# Fitting a nanobody to a DUF4265 protein

A phenylalanine ends the chain of the target, a DUF4265 domain-containing protein from Actinomycetes. Its ring shares the binding site with acidic loops and an arginine-bearing helix.

Target: MRTVFVFPTGERAETVASLDRYLPKQRNPWTLDGNLYIDIEDEQTGYLFSDWDPEDVAILEAAVGHHPTWAVQIDISGRIDGTTEVHRMIALLLEHGGVATDDYTPHPWTLPEILSGAVDGLRFFDFRGYRELTREDERF

Starting nanobody: QLQLVESGGGLVQAGGSMRLSCAASRNIRFFIMGWHRQAPGKQRELVAKIVADSTWYADSVKGRFTISRDNTKNTVYLQMNSLKVEDTAVYYCAAKRTETSDIYWGQGTQVTVSS

Predicted starting complex, target first:
Amino acid sequence: MRTVFVFPTGERAETVASLDRYLPKQRNPWTLDGNLYIDIEDEQTGYLFSDWDPEDVAILEAAVGHHPTWAVQIDISGRIDGTTEVHRMIALLLEHGGVATDDYTPHPWTLPEILSGAVDGLRFFDFRGYRELTREDERF
Amino acid sequence: QLQLVESGGGLVQAGGSMRLSCAASRNIRFFIMGWHRQAPGKQRELVAKIVADSTWYADSVKGRFTISRDNTKNTVYLQMNSLKVEDTAVYYCAAKRTETSDIYWGQGTQVTVSS
């Protein structure tokens, strides 16, 4: 399952309130049309950075200005493309700043970068591009 | 500074199965991981690669080999089924960051398929 993480500026409680308003009658976790599955991941549960290299966490820390202790995790169903839905959720969650990461690079994406396109030839949540790159790089 | 150590190679009869493992010295999240092989007198060839949940296989191994990864154990696997004598080679684990061009190589493990 494809996944993105969102690190909004502001308090955890404000993010929860935004999700509750946008996805009413849902509790943590939330769903969007049964195709996105949205939850808050907290560091104290031990899951948030369990499979991150410390150097990659440091890249994120430099961008955010502190060590994140929570994030919004968005899992995307294989039944849809998901790009439009992800962009919609990211626009909501990053309205007042913050960054997001995808499955492919540790780059901390800002909302302007996500909306405007590429950073060094890469795009946010570009699962098709990486699938094609995998096919094209036979020498790897 | 990524070190890769392959294991699980050895001698197997044609039609048999074998699983190779590749232990990485660091987290492999955000890496393209791959298996290459080099048979005697041949050039090294890519057999399989994986990035996130996307996989690729050479035509010669499709349907017989499966690449997988466990990021929590920093390990990549190659499950090889229905082995043929032509699969005899040294198998190498390789890793590349998705955002860079540097490639890290293991030392290799011998797989020998006897008839």
């Amino acid at each position: 399952m494809r996944t993105v993480f969102v690190f909004p500026t502001g308090e955890r409680a404000e993010t929860v309130a935004s999700l509750d308003r946008y996805l009413p009658k849902q509790r943590n976790p939330w769903t969007l049309d049964g195709n996105l599955y949205i939850d808050i991941e907290d560091e104290q549960t031990g899951y948030l950075f369990s499979d991150w290299d410390p150097e990659d966490v440091a890249i994120l820390e430099a961008a955010v200005g502190h060590h994140p202790t929570w994030a919004v995790q968005i899992d995307i169903s294989g039944r849809i493309d998901g790009t439009t839905e992800v962009h919609r959720m990211i626009a909501l969650l990053l309205e007042h700043g913050g960054v997001a990461t995808d499955d492919y690079t540790p780059h901390p994406w800002t909302l302007p970068e996500i909306l405007s396109g590429a950073v060094d030839g890469l795009r946010f949540f570009d699962f098709r591009g990486y699938r094609e790159l995998t096919r094209e790089d036979e020498r790897f | 500074q990524l070190q890769l150590v392959e294991s699980g190679g050895g001698l197997v009869q044609a039609g048999g199965s074998m699983r190779l493992s590749c232990a990485a010295s660091r987290n492999i999240r955000f890496f393209i991981m791959g298996w290459h092989r080099q048979a005697p007198g041949k050039q090294r060839e890519l057999v399989a690669k994986i990035v996130a949940d996307s996989t690729w296989y050479a035509d010669s191994v499709k349907g017989r080999f499966t690449i997988s990864r466990d990021n929590t154990k920093n390990t990549v696997y190659l499950q090889m089924n229905s082995l043929k004598v032509e699969d005899t080679a040294v198998y190498y684990c390789a890793a590349k960051r998705t955002e860079t061009s540097d490639i890290y190589w293991g030392q290799g493990t011998q797989v020998t398929v006897s008839s």

All structures and binding effects here are computed predictions, not measurements. Numbering runs sequentially along each chain. Each candidate mutates the parent sequence, meaning the best binder so far.

## 1. M33I/K49N/R97K

Binder Met33 grazes target Phe140, Lys49 hydrogen-bonds to the target backbone at Thr134 and Asp137, and Arg97 pairs with target Asp56. What does M33I/K49N/R97K do?

Result: Predicted affinity is essentially unchanged, and the parent sequence stays. Lys97 keeps the salt bridge, Asn49 bonds to target Arg131, and binder Lys96 pairs with target Asp137, perhaps offsetting the lost backbone bonds.

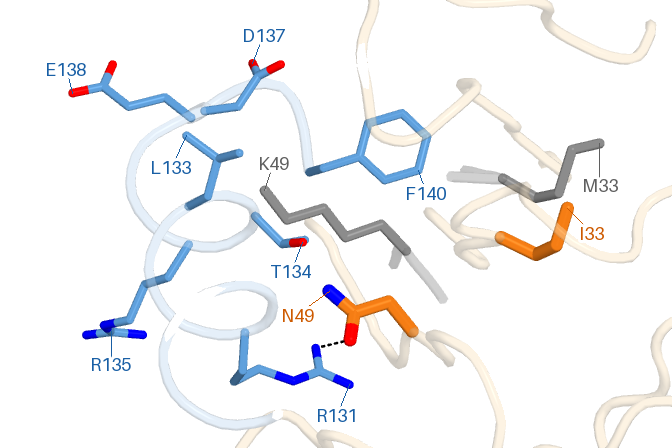
K49N and M33I, with old side chains gray, new ones orange, and target residues including Arg131 and Phe140 blue. These views use one predicted model apiece and draw its polar contacts as dashes; the text counts only contacts that most of the models share.

## 2. F30S/G34S/S54T/R97K

In CDR1, Phe30 nestles against target Trp52, Asp56 and the Asp103–Pro106 loop. Gly34 brushes target Phe140, Ser54 has no steady partner, and Arg97 bridges to target Asp56. How does F30S/G34S/S54T/R97K fare?

Result: It is expected to reduce affinity greatly, and no reliable pose emerges. Losing the ring is a plausible cause, though not an isolated one.

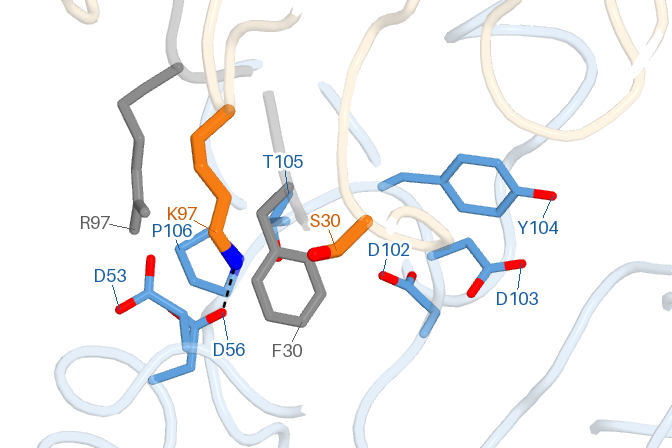
F30S and R97K near target Asp56 and Asp103–Pro106.

## 3. F30H/A52I/A94L

Binder Phe30 and Ala52 both touch target Tyr104, while Ala94 meets target Phe140. What follows from F30H/A52I/A94L?

Result: This candidate is expected to reduce affinity sharply, and its placement is uncertain. A more polar ring or crowding at either alanine site could be responsible.

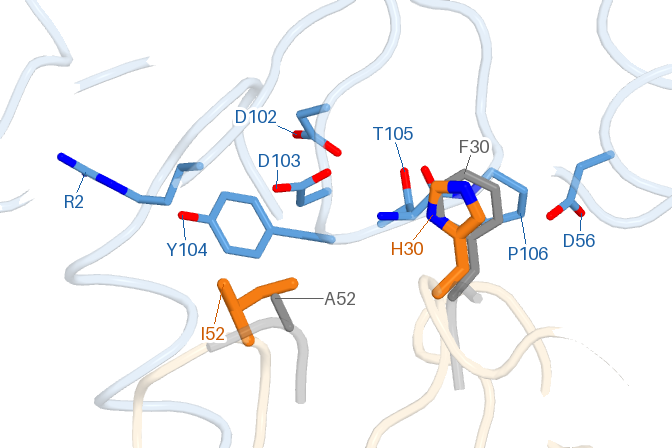
F30H and A52I near target Asp103 and Tyr104.

## 4. W56F

CDR2's Trp56 leans on Thr134 and Arg135 of the target helix. What happens with the smaller ring of W56F?

Result: The mutation is expected to enhance affinity and enters the parent sequence. Phe56 keeps both partners and, along with binder Ser54, now touches target Arg131. A compact nonpolar group probably fits this helix more easily.

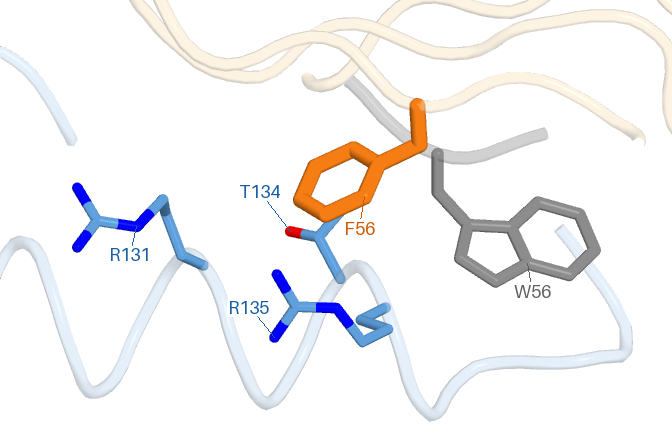
W56F beside target Arg131, Thr134 and Arg135.

## 5. K96R

In CDR3, Lys96 lies against target Phe140. Does K96R, which keeps the charge, make a difference?

Result: It is expected to reduce affinity greatly. Arg96 still touches the ring, but binder Asn27 loses its backbone bond to target Trp52, and Lys49 shifts one from target Phe140 to Arg139. The bulkier tip may displace the whole interface.

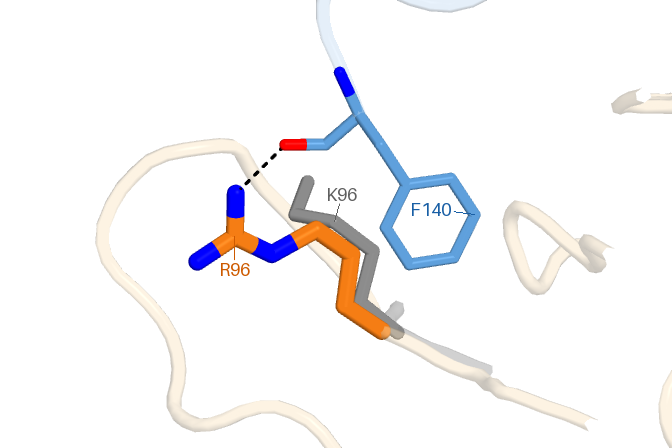
K96R beside target Phe140, with the old binder laid onto the new pose.

## 6. S54D

Binder Ser54 touches target Arg131. What does a negative charge, through S54D, do here?

Result: Expected affinity stays about level, so the mutation is not kept. Asp54 forms a salt bridge with that arginine, but the cost of shedding water may cancel the benefit.

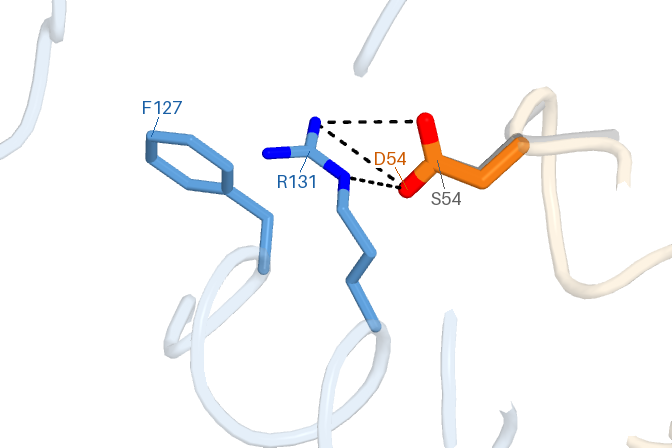
S54D near target Phe127 and Arg131.

## 7. F56H

Binder Phe56 spans target Arg131, Thr134 and Arg135. How does F56H compare?

Result: Histidine is expected to reduce affinity. It only grazes target Thr134, suggesting that a polar ring is poorly suited to the hydrocarbon portions of these helix side chains.

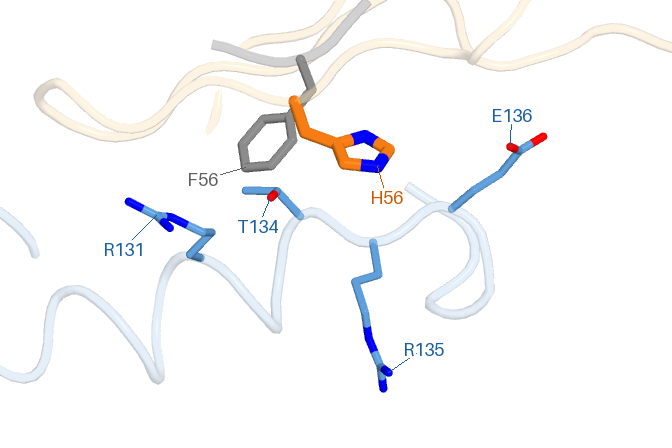
F56H beside target Arg131, Thr134 and Arg135.

## 8. F30P/M33I/D53F/S54E

Binder Phe30 contacts target Trp52, Met33 skims target Phe140, Asp53 bonds to the target's Met1 backbone, and Ser54 meets target Arg131. What about F30P/M33I/D53F/S54E?

Result: Together they are expected to reduce affinity severely, leaving no dependable pose. Proline removes the aromatic surface and may distort CDR1, although the other mutations could contribute.

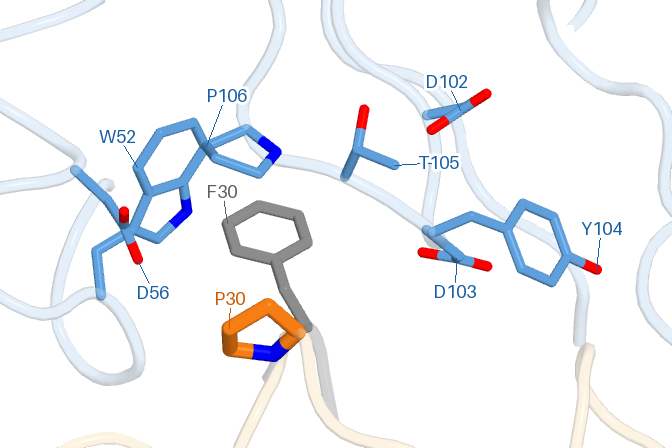
F30P near target Trp52 and Asp103, with the variant laid onto the earlier pose.

## 9. R29K/I32T/D53G/F56W

Binder Arg29 pairs with target Asp51 and Asp103, and Ile32 touches target Thr134 and Phe140. Binder Asp53 bonds to target Met1, while Phe56 covers the helix. What comes of R29K/I32T/D53G/F56W?

Result: The set is expected to reduce affinity greatly. Lys29 retains both salt bridges, but Thr32 loses target Thr134, Gly53 has no steady partner, and Trp56 reaches only target Arg135. Thinner helix packing may explain part of the loss.

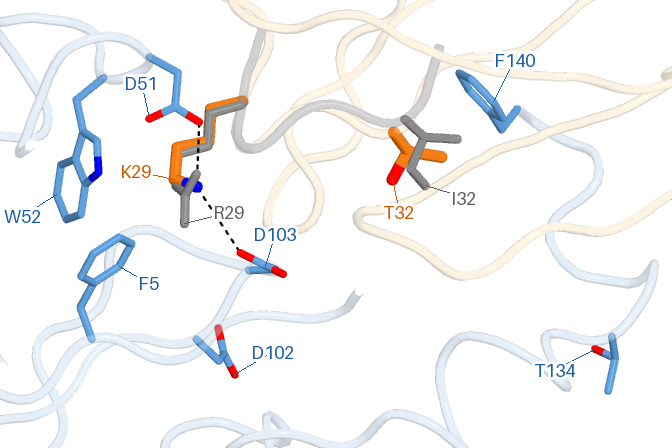
R29K and I32T with target Asp51, Asp103, Thr134 and Phe140.

## 10. R26K/V51Q/S54D/T98N

Binder Arg26 pairs with target Asp53 and Glu55, Val51 touches target Tyr104 and Thr134, Ser54 meets target Arg131, and Thr98 bonds to the target's Tyr104 backbone. Where does R26K/V51Q/S54D/T98N lead?

Result: Expected to enhance affinity, this candidate becomes the parent sequence. Gln51 hydrogen-bonds to target Thr134, Asp54 pairs with target Arg131, and Asn98 preserves the backbone bond, while Lys26 loses both salt bridges. The polar helix contacts may help jointly, since S54D alone changes little.

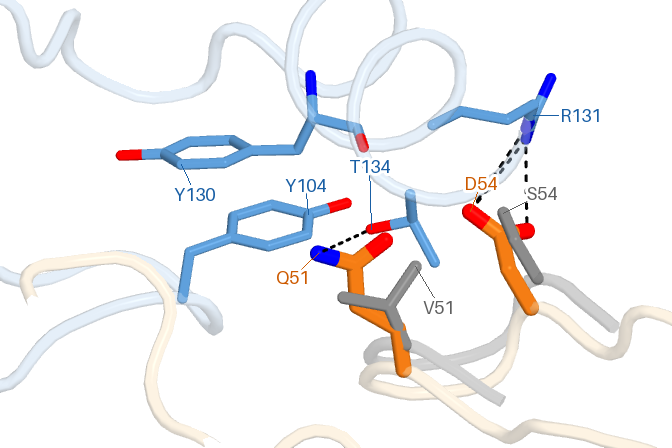
V51Q and S54D near target Tyr104, Arg131 and Thr134.

## 11. R29D

Binder Arg29 rests on target Trp52 and pairs with target Asp51 and Asp103. What is the effect of R29D?

Result: Reversing the charge is expected to reduce affinity drastically, and the binder cannot be placed reliably. Repulsion probably replaces the two salt bridges.

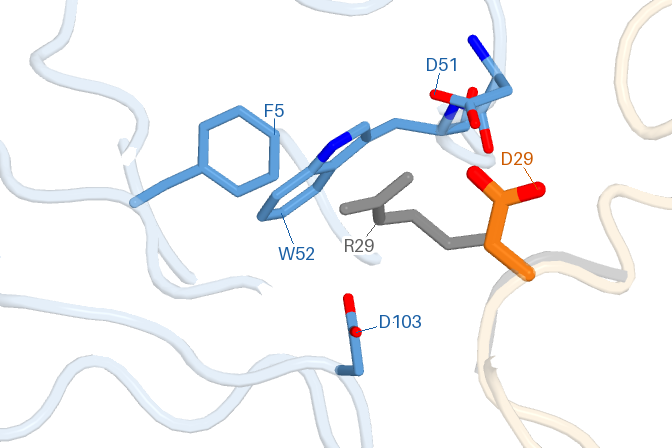
R29D near target Asp51, Trp52 and Asp103, with the variant laid onto the earlier pose.

## 12. F30Y

Binder Phe30 sits among target Trp52, Asp56, Asp103, Thr105 and Pro106. What does the added hydroxyl of F30Y do?

Result: It is expected to reduce affinity. Tyr30 gains target Tyr104 but loses target Trp52, so accommodating the hydroxyl may shift the ring.

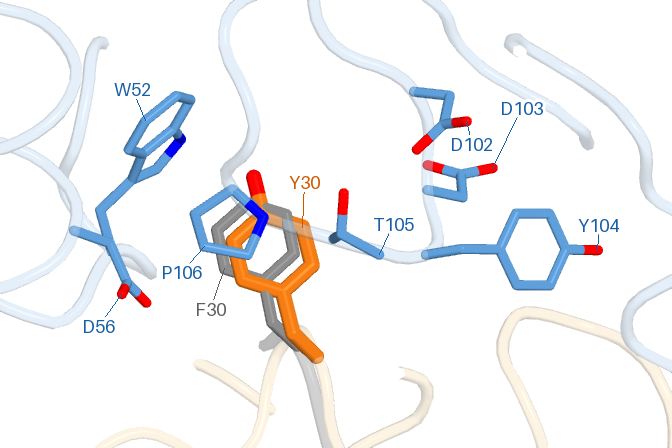
F30Y among target Trp52, Asp56 and Asp103–Pro106.

## 13. F56L

Binder Phe56 lays its ring across target Arg131, Thr134 and Arg135. How does the aliphatic F56L fare?

Result: Little change in affinity is expected, and Phe56 stays. Leu56 contacts only target Arg135, so contacts alone do not explain the tie. Moderate size and nonpolar character may matter more than aromaticity.

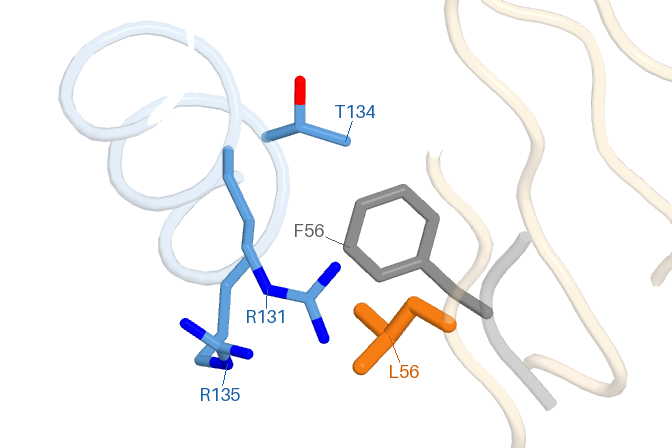
F56L beside target Arg131, Thr134 and Arg135.

## 14. K26R/A52V/D53E

Binder Lys26 touches target Asp53, and Ala52 meets target Asp103 and Tyr104. The binder's own Asp53 bonds to target Met1. What does K26R/A52V/D53E bring?

Result: The trio is expected to enhance affinity and is carried forward. Arg26 regains salt bridges to target Asp53 and Glu55, Val52 keeps alanine's partners, and Glu53 merely brushes target Met1. The restored charge pairs are a plausible reason, but no mutation is tested separately.

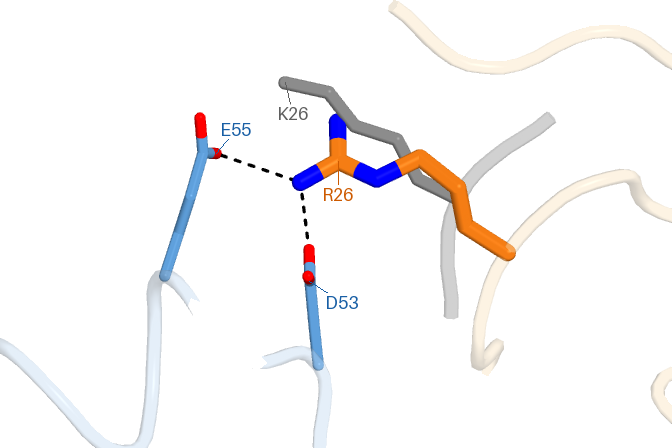
K26R beside target Asp53 and Glu55.

## 15. Q51I/D54S/N98S

Binder Gln51, Asp54 and Asn98 make polar contacts with target Thr134, Arg131 and Tyr104, respectively. What happens under Q51I/D54S/N98S?

Result: This combination is expected to reduce affinity greatly. Packing persists and Ser98 keeps the backbone bond, but the hydrogen bond and salt bridge to the helix disappear, as does binder Ser101's bond to target Arg139. Packing alone apparently cannot replace these links.

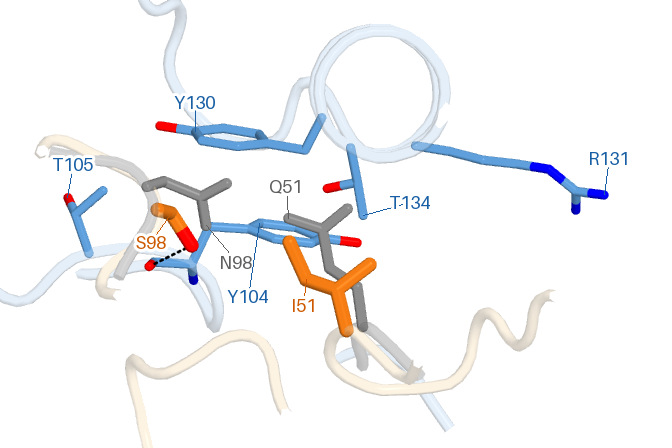
Q51I and N98S near target Tyr104, Tyr130 and Thr134.

## 16. F30E/E53S/K96W

Binder Phe30 adjoins target Asp56 and Asp103, Glu53 skims target Met1, and Lys96 flanks target Phe140. How does F30E/E53S/K96W turn out?

Result: It is expected to reduce affinity steeply, with no trustworthy pose. Glutamate may repel the nearby acids, and tryptophan may crowd the target's terminal ring.

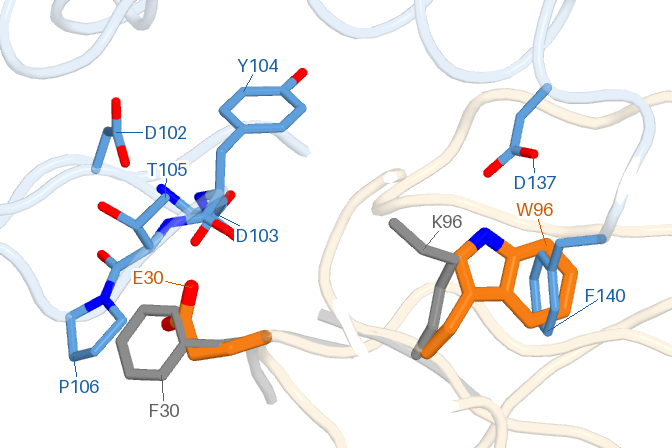
F30E and K96W near target Asp103 and Phe140, with the variant laid onto the earlier pose.

## 17. G34R

Binder Gly34 makes only glancing contact with target Phe140. What does G34R change?

Result: Arginine is expected to reduce affinity greatly, and the pose is unresolved. There is probably no room here for a long, charged side chain.

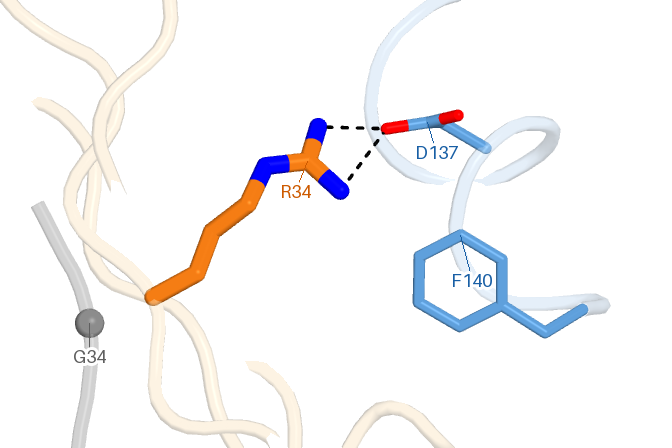
G34R near target Asp137 and Phe140.

## 18. V52G/D54S/N98S

Binder Val52 touches target Asp103 and Tyr104, Asp54 pairs with target Arg131, and Asn98 bonds to target Tyr104. What follows from V52G/D54S/N98S?

Result: These smaller residues are expected to reduce affinity sharply, and no convincing complex forms in the model. Lost packing and charge pairing may both contribute. Candidate 15 shares D54S/N98S, which casts suspicion on that pair without isolating it.

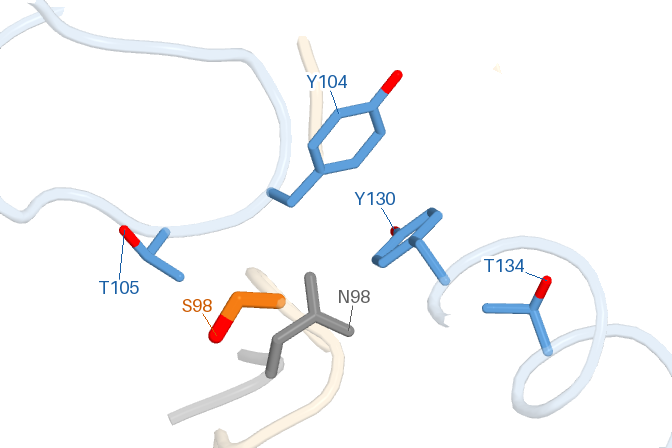
N98S near target Tyr104 and Tyr130.

## What the predictions favor

Candidate 14 is the best overall and is expected to enhance affinity greatly over the start. It carries V51Q/A52V/D53E/S54D/W56F/T98N.

Final nanobody: QLQLVESGGGLVQAGGSMRLSCAASRNIRFFIMGWHRQAPGKQRELVAKIQVEDTFYADSVKGRFTISRDNTKNTVYLQMNSLKVEDTAVYYCAAKRNETSDIYWGQGTQVTVSS

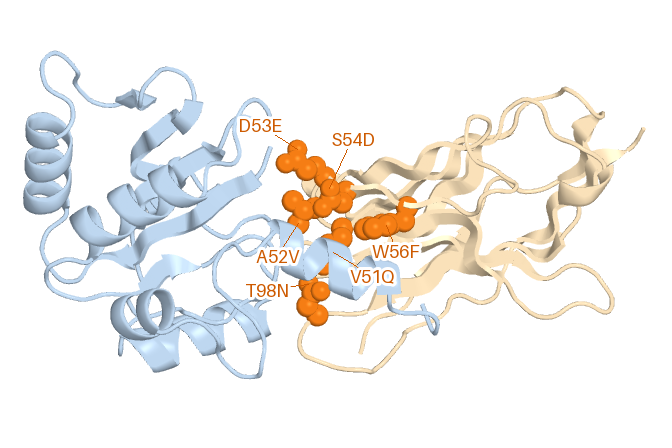
The final complex, with the target pale blue, the binder pale orange and side chains that differ from the start as orange spheres.

Against the target's acidic patch, the predictions favor binder Arg26 and Arg29 for salt bridges, with Phe30 packed between target Trp52 and Pro106. Along the helix, they favor a medium-sized nonpolar residue at binder position 56, either phenylalanine or leucine. Binder Gln51, Asp54 and Asn98 are favored as a group, supplying polar links to the helix and neighboring loop. Target Phe140 is held by binder Ile32, His36, Lys49, Ala94, Lys96 and Ile103.

In the binder, the predictions argue against an acid at 29, replacing Phe30 even with tyrosine, histidine or tryptophan at 56, and added bulk at 34 or 96, where the target's terminal ring appears to need its space.